# A nanobody against Entamoeba signal recognition particle 9 kDa protein

The target is the signal recognition particle 9 kDa protein from Entamoeba: MKVESLAKFREYAEALFRANQNTRYFMKYRDDDLIITLKVTDNVKTYTYDIKDRKEMNAVTELNMKMMSYMSGRTKLE

The starting nanobody, numbered sequentially rather than by an antibody scheme, is: QVQLQESGGGLVQAGGSLRLSCTTSGRTSSIYEMSWFRQAPGEEREFVGAIDSRSGRLYYADSVKGRFTISRDNAKNTFYLQMNSLKTEDTAVYYCAAMVFDPSTGYFDFGYWGQGTQVTVSS

The predicted pose of the binder on its target:
Amino acid sequence: MKVESLAKFREYAEALFRANQNTRYFMKYRDDDLIITLKVTDNVKTYTYDIKDRKEMNAVTELNMKMMSYMSGRTKLE
Amino acid sequence: QVQLQESGGGLVQAGGSLRLSCTTSGRTSSIYEMSWFRQAPGEEREFVGAIDSRSGRLYYADSVKGRFTISRDNAKNTFYLQMNSLKTEDTAVYYCAAMVFDPSTGYFDFGYWGQGTQVTVSS
């Protein structure tokens, strides 16, 4: 599901991580379109967000830090 | 591929200082972000601070702002965490981590972590 805002994407991403241990987060640069796409999925539900404005990058960096915490904190010493 | 190795951990008294180092090797030009995380026993791994390798912009968790400073030495491929005014609640294993861009797939990979270094702050 393509999400309308970064704030909503973060809300869905955090909820998905809390609900399912299989949740994973990805960030991709699409060379064809020159855009960055965020994706979170548990292999059943999938949310995506395309970065609309470079000003959003500070908030994206903060999101990435939280997502790294979720992904590493699920399995110690990985 | 990128390898990370932390050093500089140890025992320090509250109010003291310690500097952690993270040495990077391999394809270091692909690193877009370097960060420090920490994990206390029984807790989730917590963000401490980061540097955007392209812009040099610095980010800090509120709990460490004003006490911790991130810097780097590109000639030595080394990323530092200077910790001042240490408190007992700063006791944790500290990890450095890298966000690496893979141009062949277009993905940013968050899976590059060091093995951790123990910091113990005694009262």
């Amino acid at each position: 599901m393509k999400v309308e805002s970064l704030a909503k994407f973060r809300e869905y991403a955090e909820a998905l991580f809390r609900a399912n241990q299989n949740t994973r987060y990805f960030m991709k640069y699409r060379d064809d379109d020159l855009i960055i796409t965020l994706k979170v999925t548990d292999n059943v539900k999938t949310y995506t967000y395309d970065i609309k404005d470079r000003k959003e990058m500070n908030a994206v960096t903060e999101l990435n830090m939280k997502m790294m915490s979720y992904m590493s904190g699920r399995t110690k010493l990985e | 591929q990128v390898q990370l190795q932390e050093s500089g951990g140890g025992l320090v008294q509250a109010g003291g200082s310690l500097r952690l180092s993270c040495t990077t090797s391999g394809r270091t030009s692909s690193i877009y972000e370097m960060s420090w995380f920490r994990q206390a026993p029984g807790e989730e791994r917590e963000f401490v601070g980061a540097i955007d390798s392209r812009s040099g912009r610095l980010y800090y968790a509120d709990s460490v702002k004003g006490r911790f400073t991130i810097s780097r030495d590109n000639a030595k491929n080394t990323f530092y965490l200077q910790m001042n005014s240490l408190k007992t609640e700063d006791t944790a294993v500290y990890y450095c981590a890298a966000m690496v861009f893979d141009p062949s797939t277009g993905y940013f990979d968050f899976g590059y972590w060091g093995q951790g270094t123990q910091v113990t702050v005694s009262s």

All structures and binding outcomes described here are predicted by computation; none has been measured.

## CDR2 and the target helix

The first trial makes the mutation Y59H in the binder's CDR2. Y59 hydrogen-bonds to target N58 and rests against T61 and M65 along the same helix. The variant comes out level in the prediction, so the starting sequence remains the best design so far. H59 keeps only the contact with T61, which suggests that a smaller ring suffices and that the tyrosine's hydrogen bond is dispensable.

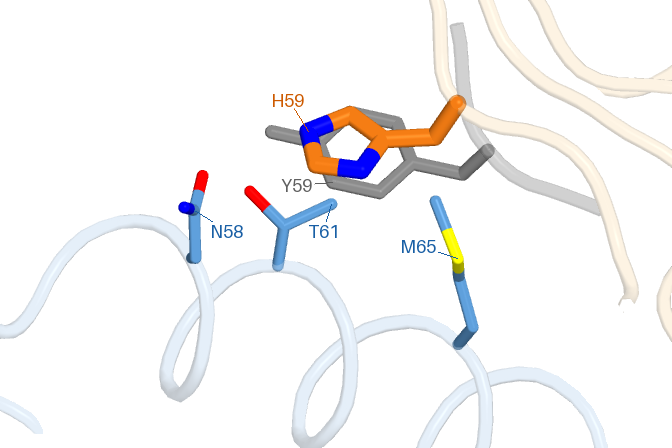
Y59H, with the old side chain in gray, the new one in orange, and target N58, T61 and M65 in blue. In every panel, a dashed line is a polar contact in that particular model; some don't hold up in repeat predictions, and the text doesn't count them.

The next trial pairs S35T in CDR1, where serine only grazes target M68, with Y59K, which replaces the same tyrosine. The pair falls far behind in the prediction and is dropped. The variant cannot be placed reliably on the target. A flexible, charged lysine may be a poor substitute for a ring beside T61 and M65, but the branched threonine could share the blame.

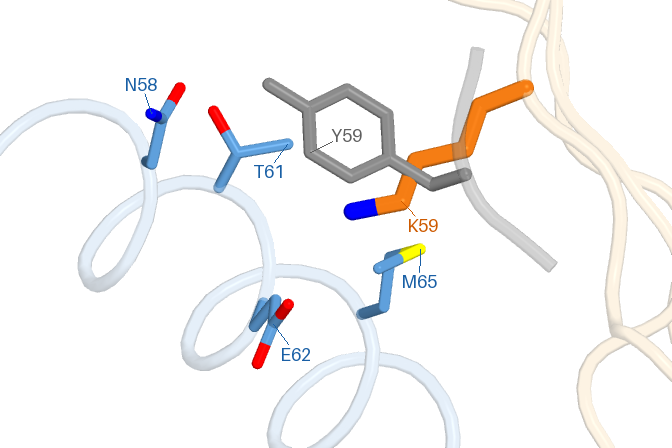
Y59K beside target N58, T61, E62 and M65.

Y59R, made alone, puts arginine where the tyrosine meets target N58, T61 and M65. It comes out behind in the prediction, with no dependable binding geometry. Arginine has a flat tip, but its length and charge probably suit this partly nonpolar patch less well than a compact ring does.

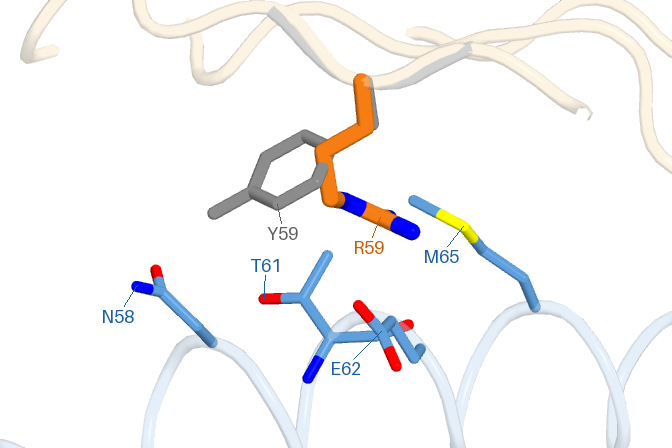
Y59R laid onto the earlier design's pose, with target N58, T61, E62 and M65.

## Hydrogen bonds to the strand and the helix

In CDR3, G106S adds a side chain to a glycine whose backbone hydrogen-bonds to that of Y29, on a target strand. The prediction is essentially unchanged, and glycine stays. S106 preserves the bond and also touches target K28. The useful interaction here seems to belong to the main chain, which either residue can supply.

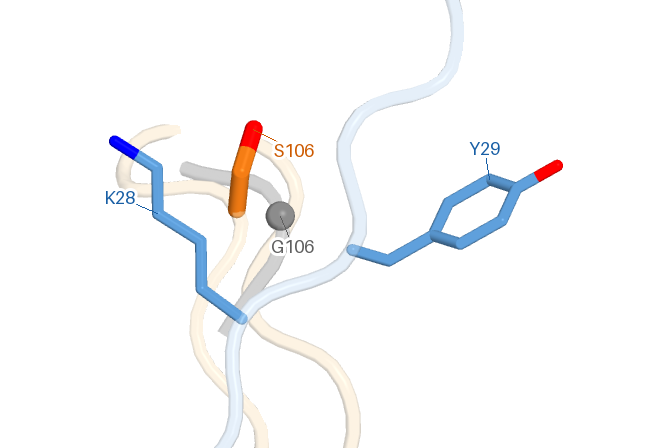
G106S next to target K28 and Y29.

R57G removes a CDR2 side chain that both lies against target N58 and hydrogen-bonds to it. The prediction puts this variant behind and leaves its placement uncertain. Losing the hold on N58 is a plausible cause, although glycine may also loosen the loop.

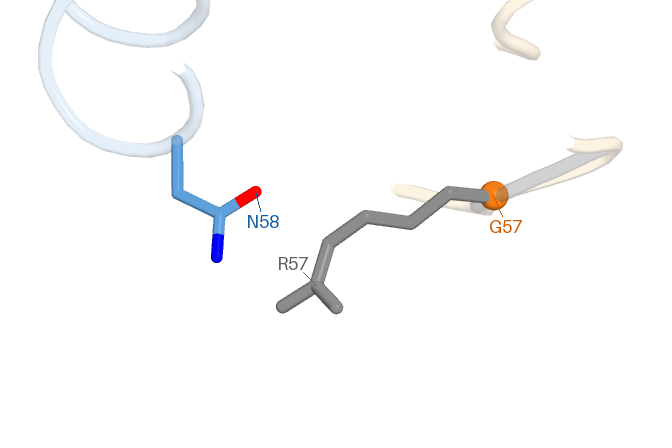
R57G superimposed on the earlier design's pose, near target N58.

## Aromatic side chains facing strand and helix

F110Y adds a hydroxyl to a CDR3 ring that bridges the target's strand, at Y25 and M27, and its helix, at N64, M68 and M71. The mutation comes out behind in the prediction, and no trustworthy complex emerges. A hydroxyl must give up water to enter such a methionine-rich site, a cost that probably goes unrepaid.

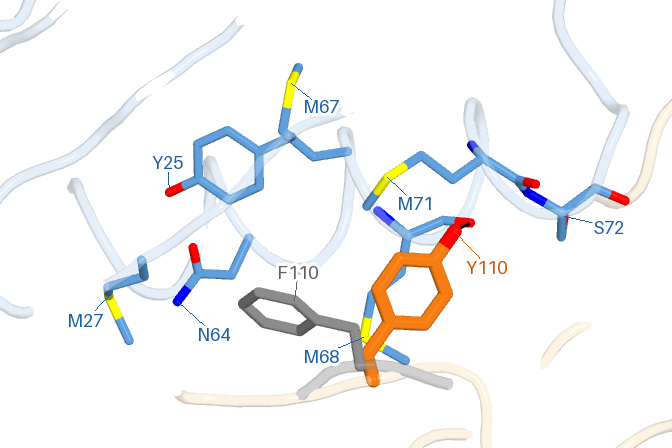
F110Y among target Y25, M27, N64, M68 and M71.

The following trial combines F110Y with F108Y. Binder F108 lies along target M27, K28 and Y29 and shares a backbone hydrogen bond with M27. Together the mutations land far behind in the prediction, without a reliable picture of their contacts. Since the setback exceeds that of F110Y alone, the hydroxyl at 108 appears to add a penalty, at least in this combination.

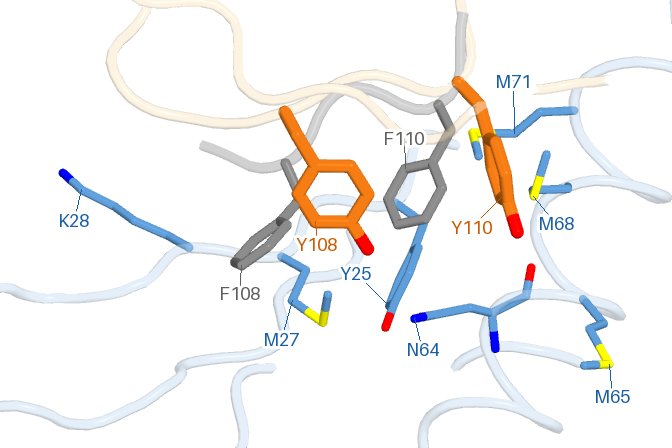
F108Y and F110Y laid onto the earlier design's pose, with target residues including Y25, M27, K28 and M68.

Y59S trades the CDR2 tyrosine, which contacts target N58, T61 and M65, for a small residue that also bears a hydroxyl. This variant trails in the prediction, and its position on the target is unresolved. Set beside the histidine result, this suggests that the ring matters more than the hydroxyl.

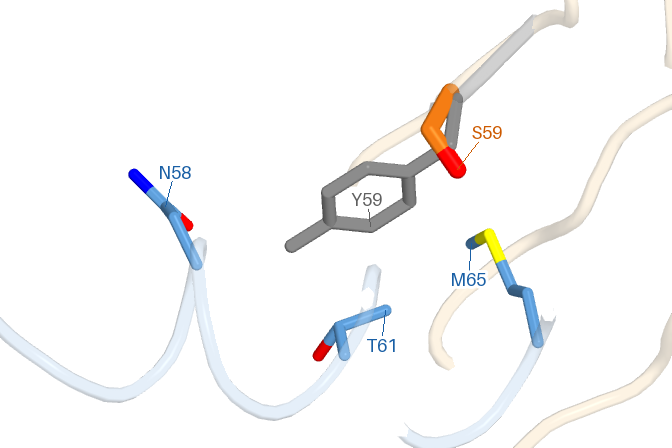
Y59S overlaid on the earlier design's pose, with target N58, T61 and M65.

F101W and F108Y together alter two CDR3 rings: F101 leans on target Y29, and F108 runs from M27 to Y29. The design comes out far behind in the prediction and finds no convincing fit. Extra bulk and polarity may disturb the loop where it meets the strand, but the effects of the two mutations cannot be separated.

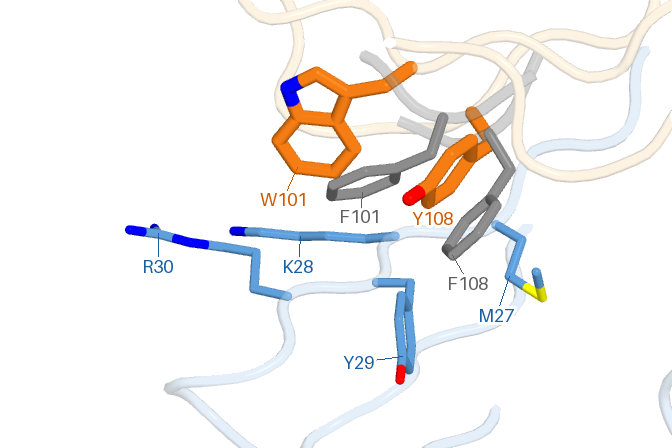
F101W and F108Y alongside target M27, K28, Y29 and R30.

## In and around the methionine-rich patch

G111S, still made on the starting sequence, changes a CDR3 glycine that has no persistent contact with the target. It comes out ahead in the prediction and becomes the best design so far. S111 makes no lasting contact either, so the contacts do not explain the gain. Serine allows fewer backbone conformations than glycine and might steady the loop next to position 110.

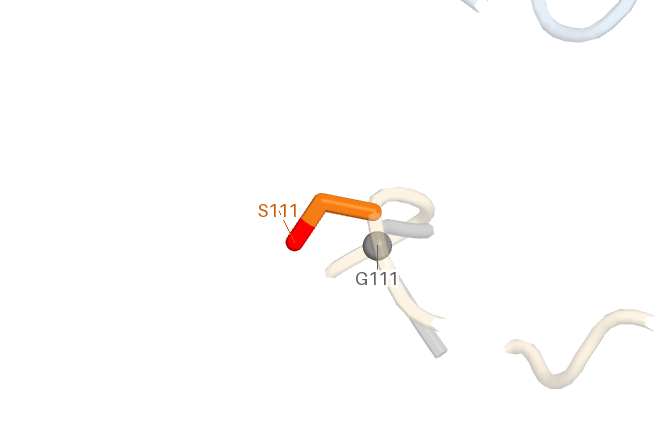
G111S, with no target residue near enough to draw.

On that background, the next trial makes E33L in CDR1 and F110M in CDR3. E33 only brushes target T61, while F110 spans Y25, M27, N64, M68 and M71. The pair moves ahead in the prediction, and both mutations are carried forward. L33 now meets target M65, and M110 retains Y25, M68 and M71. Binder M99 shifts from target M27 to N64 and M68. Leucine plausibly offers the helix a better nonpolar partner than charged glutamate, and flexible methionine may let its neighbors settle, but neither mutation can be credited alone.

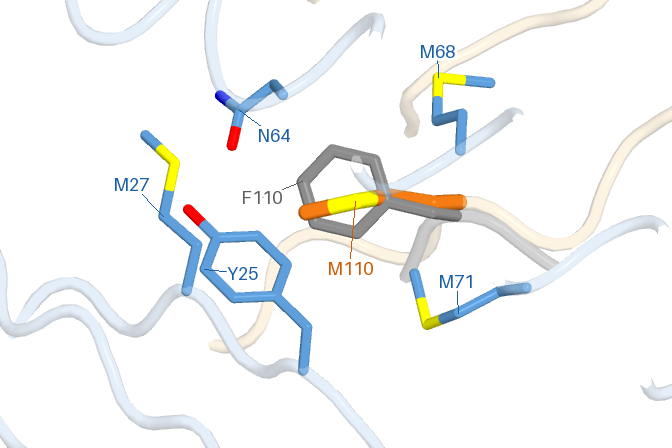
F110M amid target Y25, M27, N64, M68 and M71.

M110Y then replaces the binder methionine that sits against target Y25, M68 and M71. In the prediction it comes out behind the best design so far, so methionine stays. Y110 keeps those partners and hydrogen-bonds to the backbone of Y25. Elsewhere, binder Y32 gains a hydrogen bond to target T61 and binder M99 regains M27, while framework F37 loses target M65. As with F110Y, the likely difficulty is fitting a polar-tipped ring into a nonpolar site, and the new hydrogen bonds apparently do not compensate.

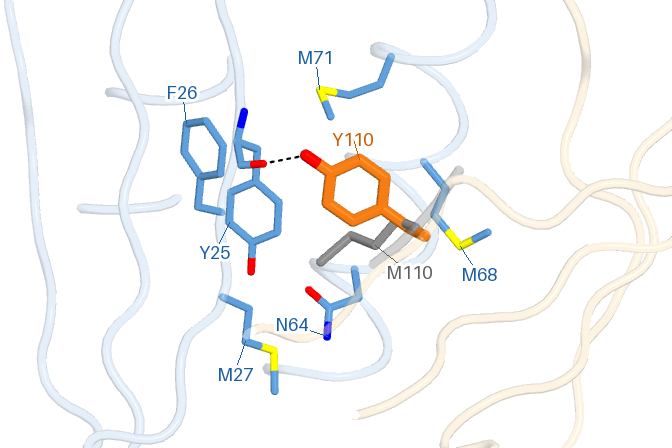
M110Y with target Y25, F26, M27, N64, M68 and M71.

## The CDR2 and CDR3 flanks

D52L swaps a charged side chain for a nonpolar one at a CDR2 position with no consistent target contact. The prediction places it ahead, and it joins G111S, E33L and F110M in the best design so far. L52 also lacks a regular partner on the target, leaving the gain unexplained by contacts. An indirect effect on the loop's shape or local charge is possible.

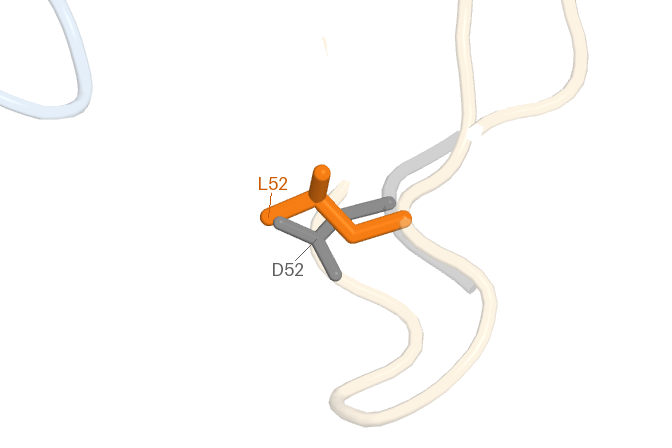
D52L, with no target residue within drawing distance.

F108W enlarges the CDR3 ring that, in the current design, touches target M27 while the two backbones share a hydrogen bond. The variant comes out far behind in the prediction and is set aside. W108 keeps both interactions and also reaches target K28, Y29 and I36, so no lost contact accounts for the result. Together with the F108Y combinations, this hints that anything larger than phenylalanine strains the fit against the strand.

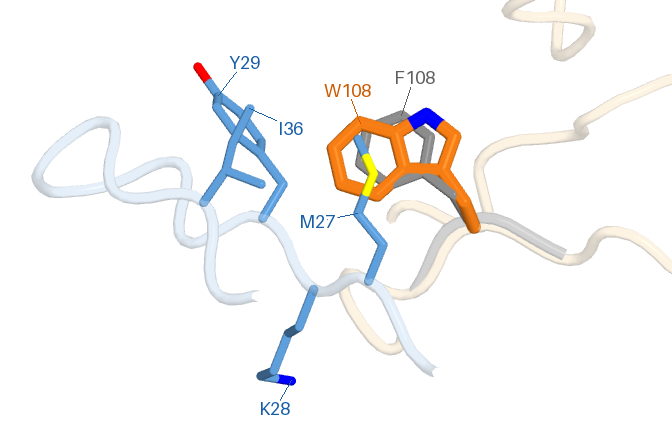
F108W against target M27, K28, Y29 and I36.

Y59T puts a short, branched side chain in place of the binder tyrosine, which now contacts target N58 and T61 and still hydrogen-bonds to N58. It drops behind in the prediction, and tyrosine is retained. T59 makes only glancing contact with T61. Like serine, threonine probably lacks the reach and flat face that tyrosine and histidine present to the helix.

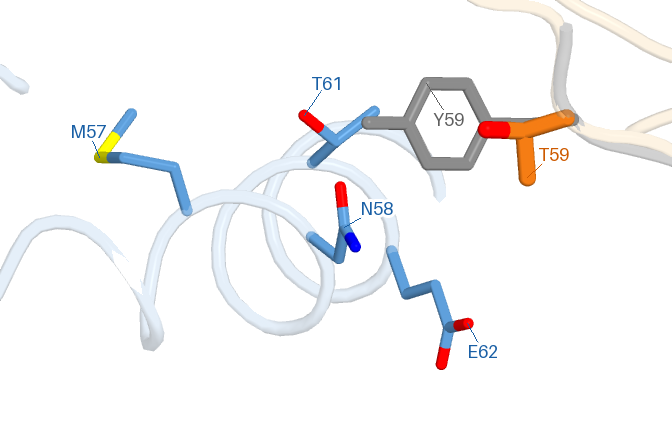
Y59T near target M57, N58, T61 and E62.

G106M places a long, nonpolar side chain at the CDR3 glycine that pairs with the backbone of target Y29. The two designs come out about even in the prediction, so the mutation is not kept. M106 maintains the backbone bond, and both it and binder F108 gain contact with Y29. As with serine, added side-chain contact here seems to bring little.

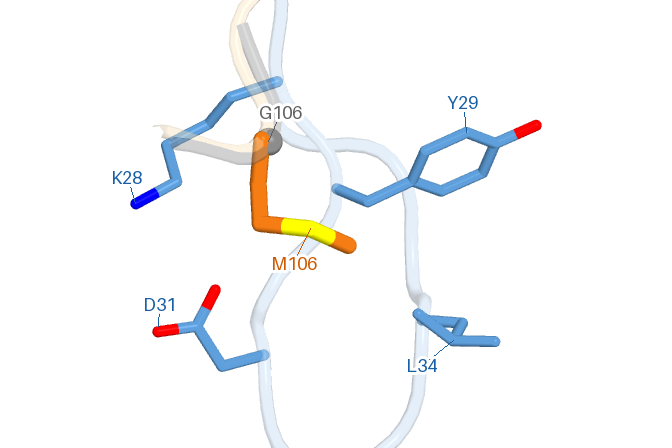
G106M beside target K28, Y29, D31 and L34.

## The interface as a whole

The best design overall carries E33L, D52L, F110M and G111S, and comes out far ahead of the start in the prediction, with a confidently modelled interface. Its sequence is: QVQLQESGGGLVQAGGSLRLSCTTSGRTSSIYLMSWFRQAPGEEREFVGAILSRSGRLYYADSVKGRFTISRDNAKNTFYLQMNSLKTEDTAVYYCAAMVFDPSTGYFDMSYWGQGTQVTVSS

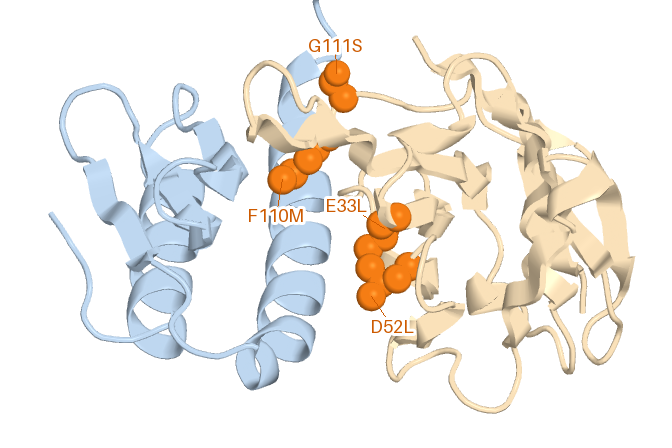
The final complex, with the target in pale blue, the binder in pale orange, and side chains that differ from the start as orange spheres.

The predictions favor a binder that covers the target's methionine-rich helix with nonpolar side chains. Binder L33, F37 and F47 meet target M65; binder F37, M99, M110 and W113 surround M68; and M110 also reaches Y25 and M71. Along the target strand, they favor backbone pairing from binder positions 106 and 108, with phenylalanine at 108 and the rings of F101 and Y107 alongside. Position 106 accepts glycine, serine or methionine.

Near target N58 and T61, the predictions favor keeping arginine at binder position 57 and a ring, tyrosine or histidine, at 59. Away from direct contact, they prefer leucine at 52 and serine at 111. They disfavor glycine at 57, small polar or long charged side chains at 59, larger rings at 108 and tyrosine at 110, even where such a change adds contacts or a hydrogen bond.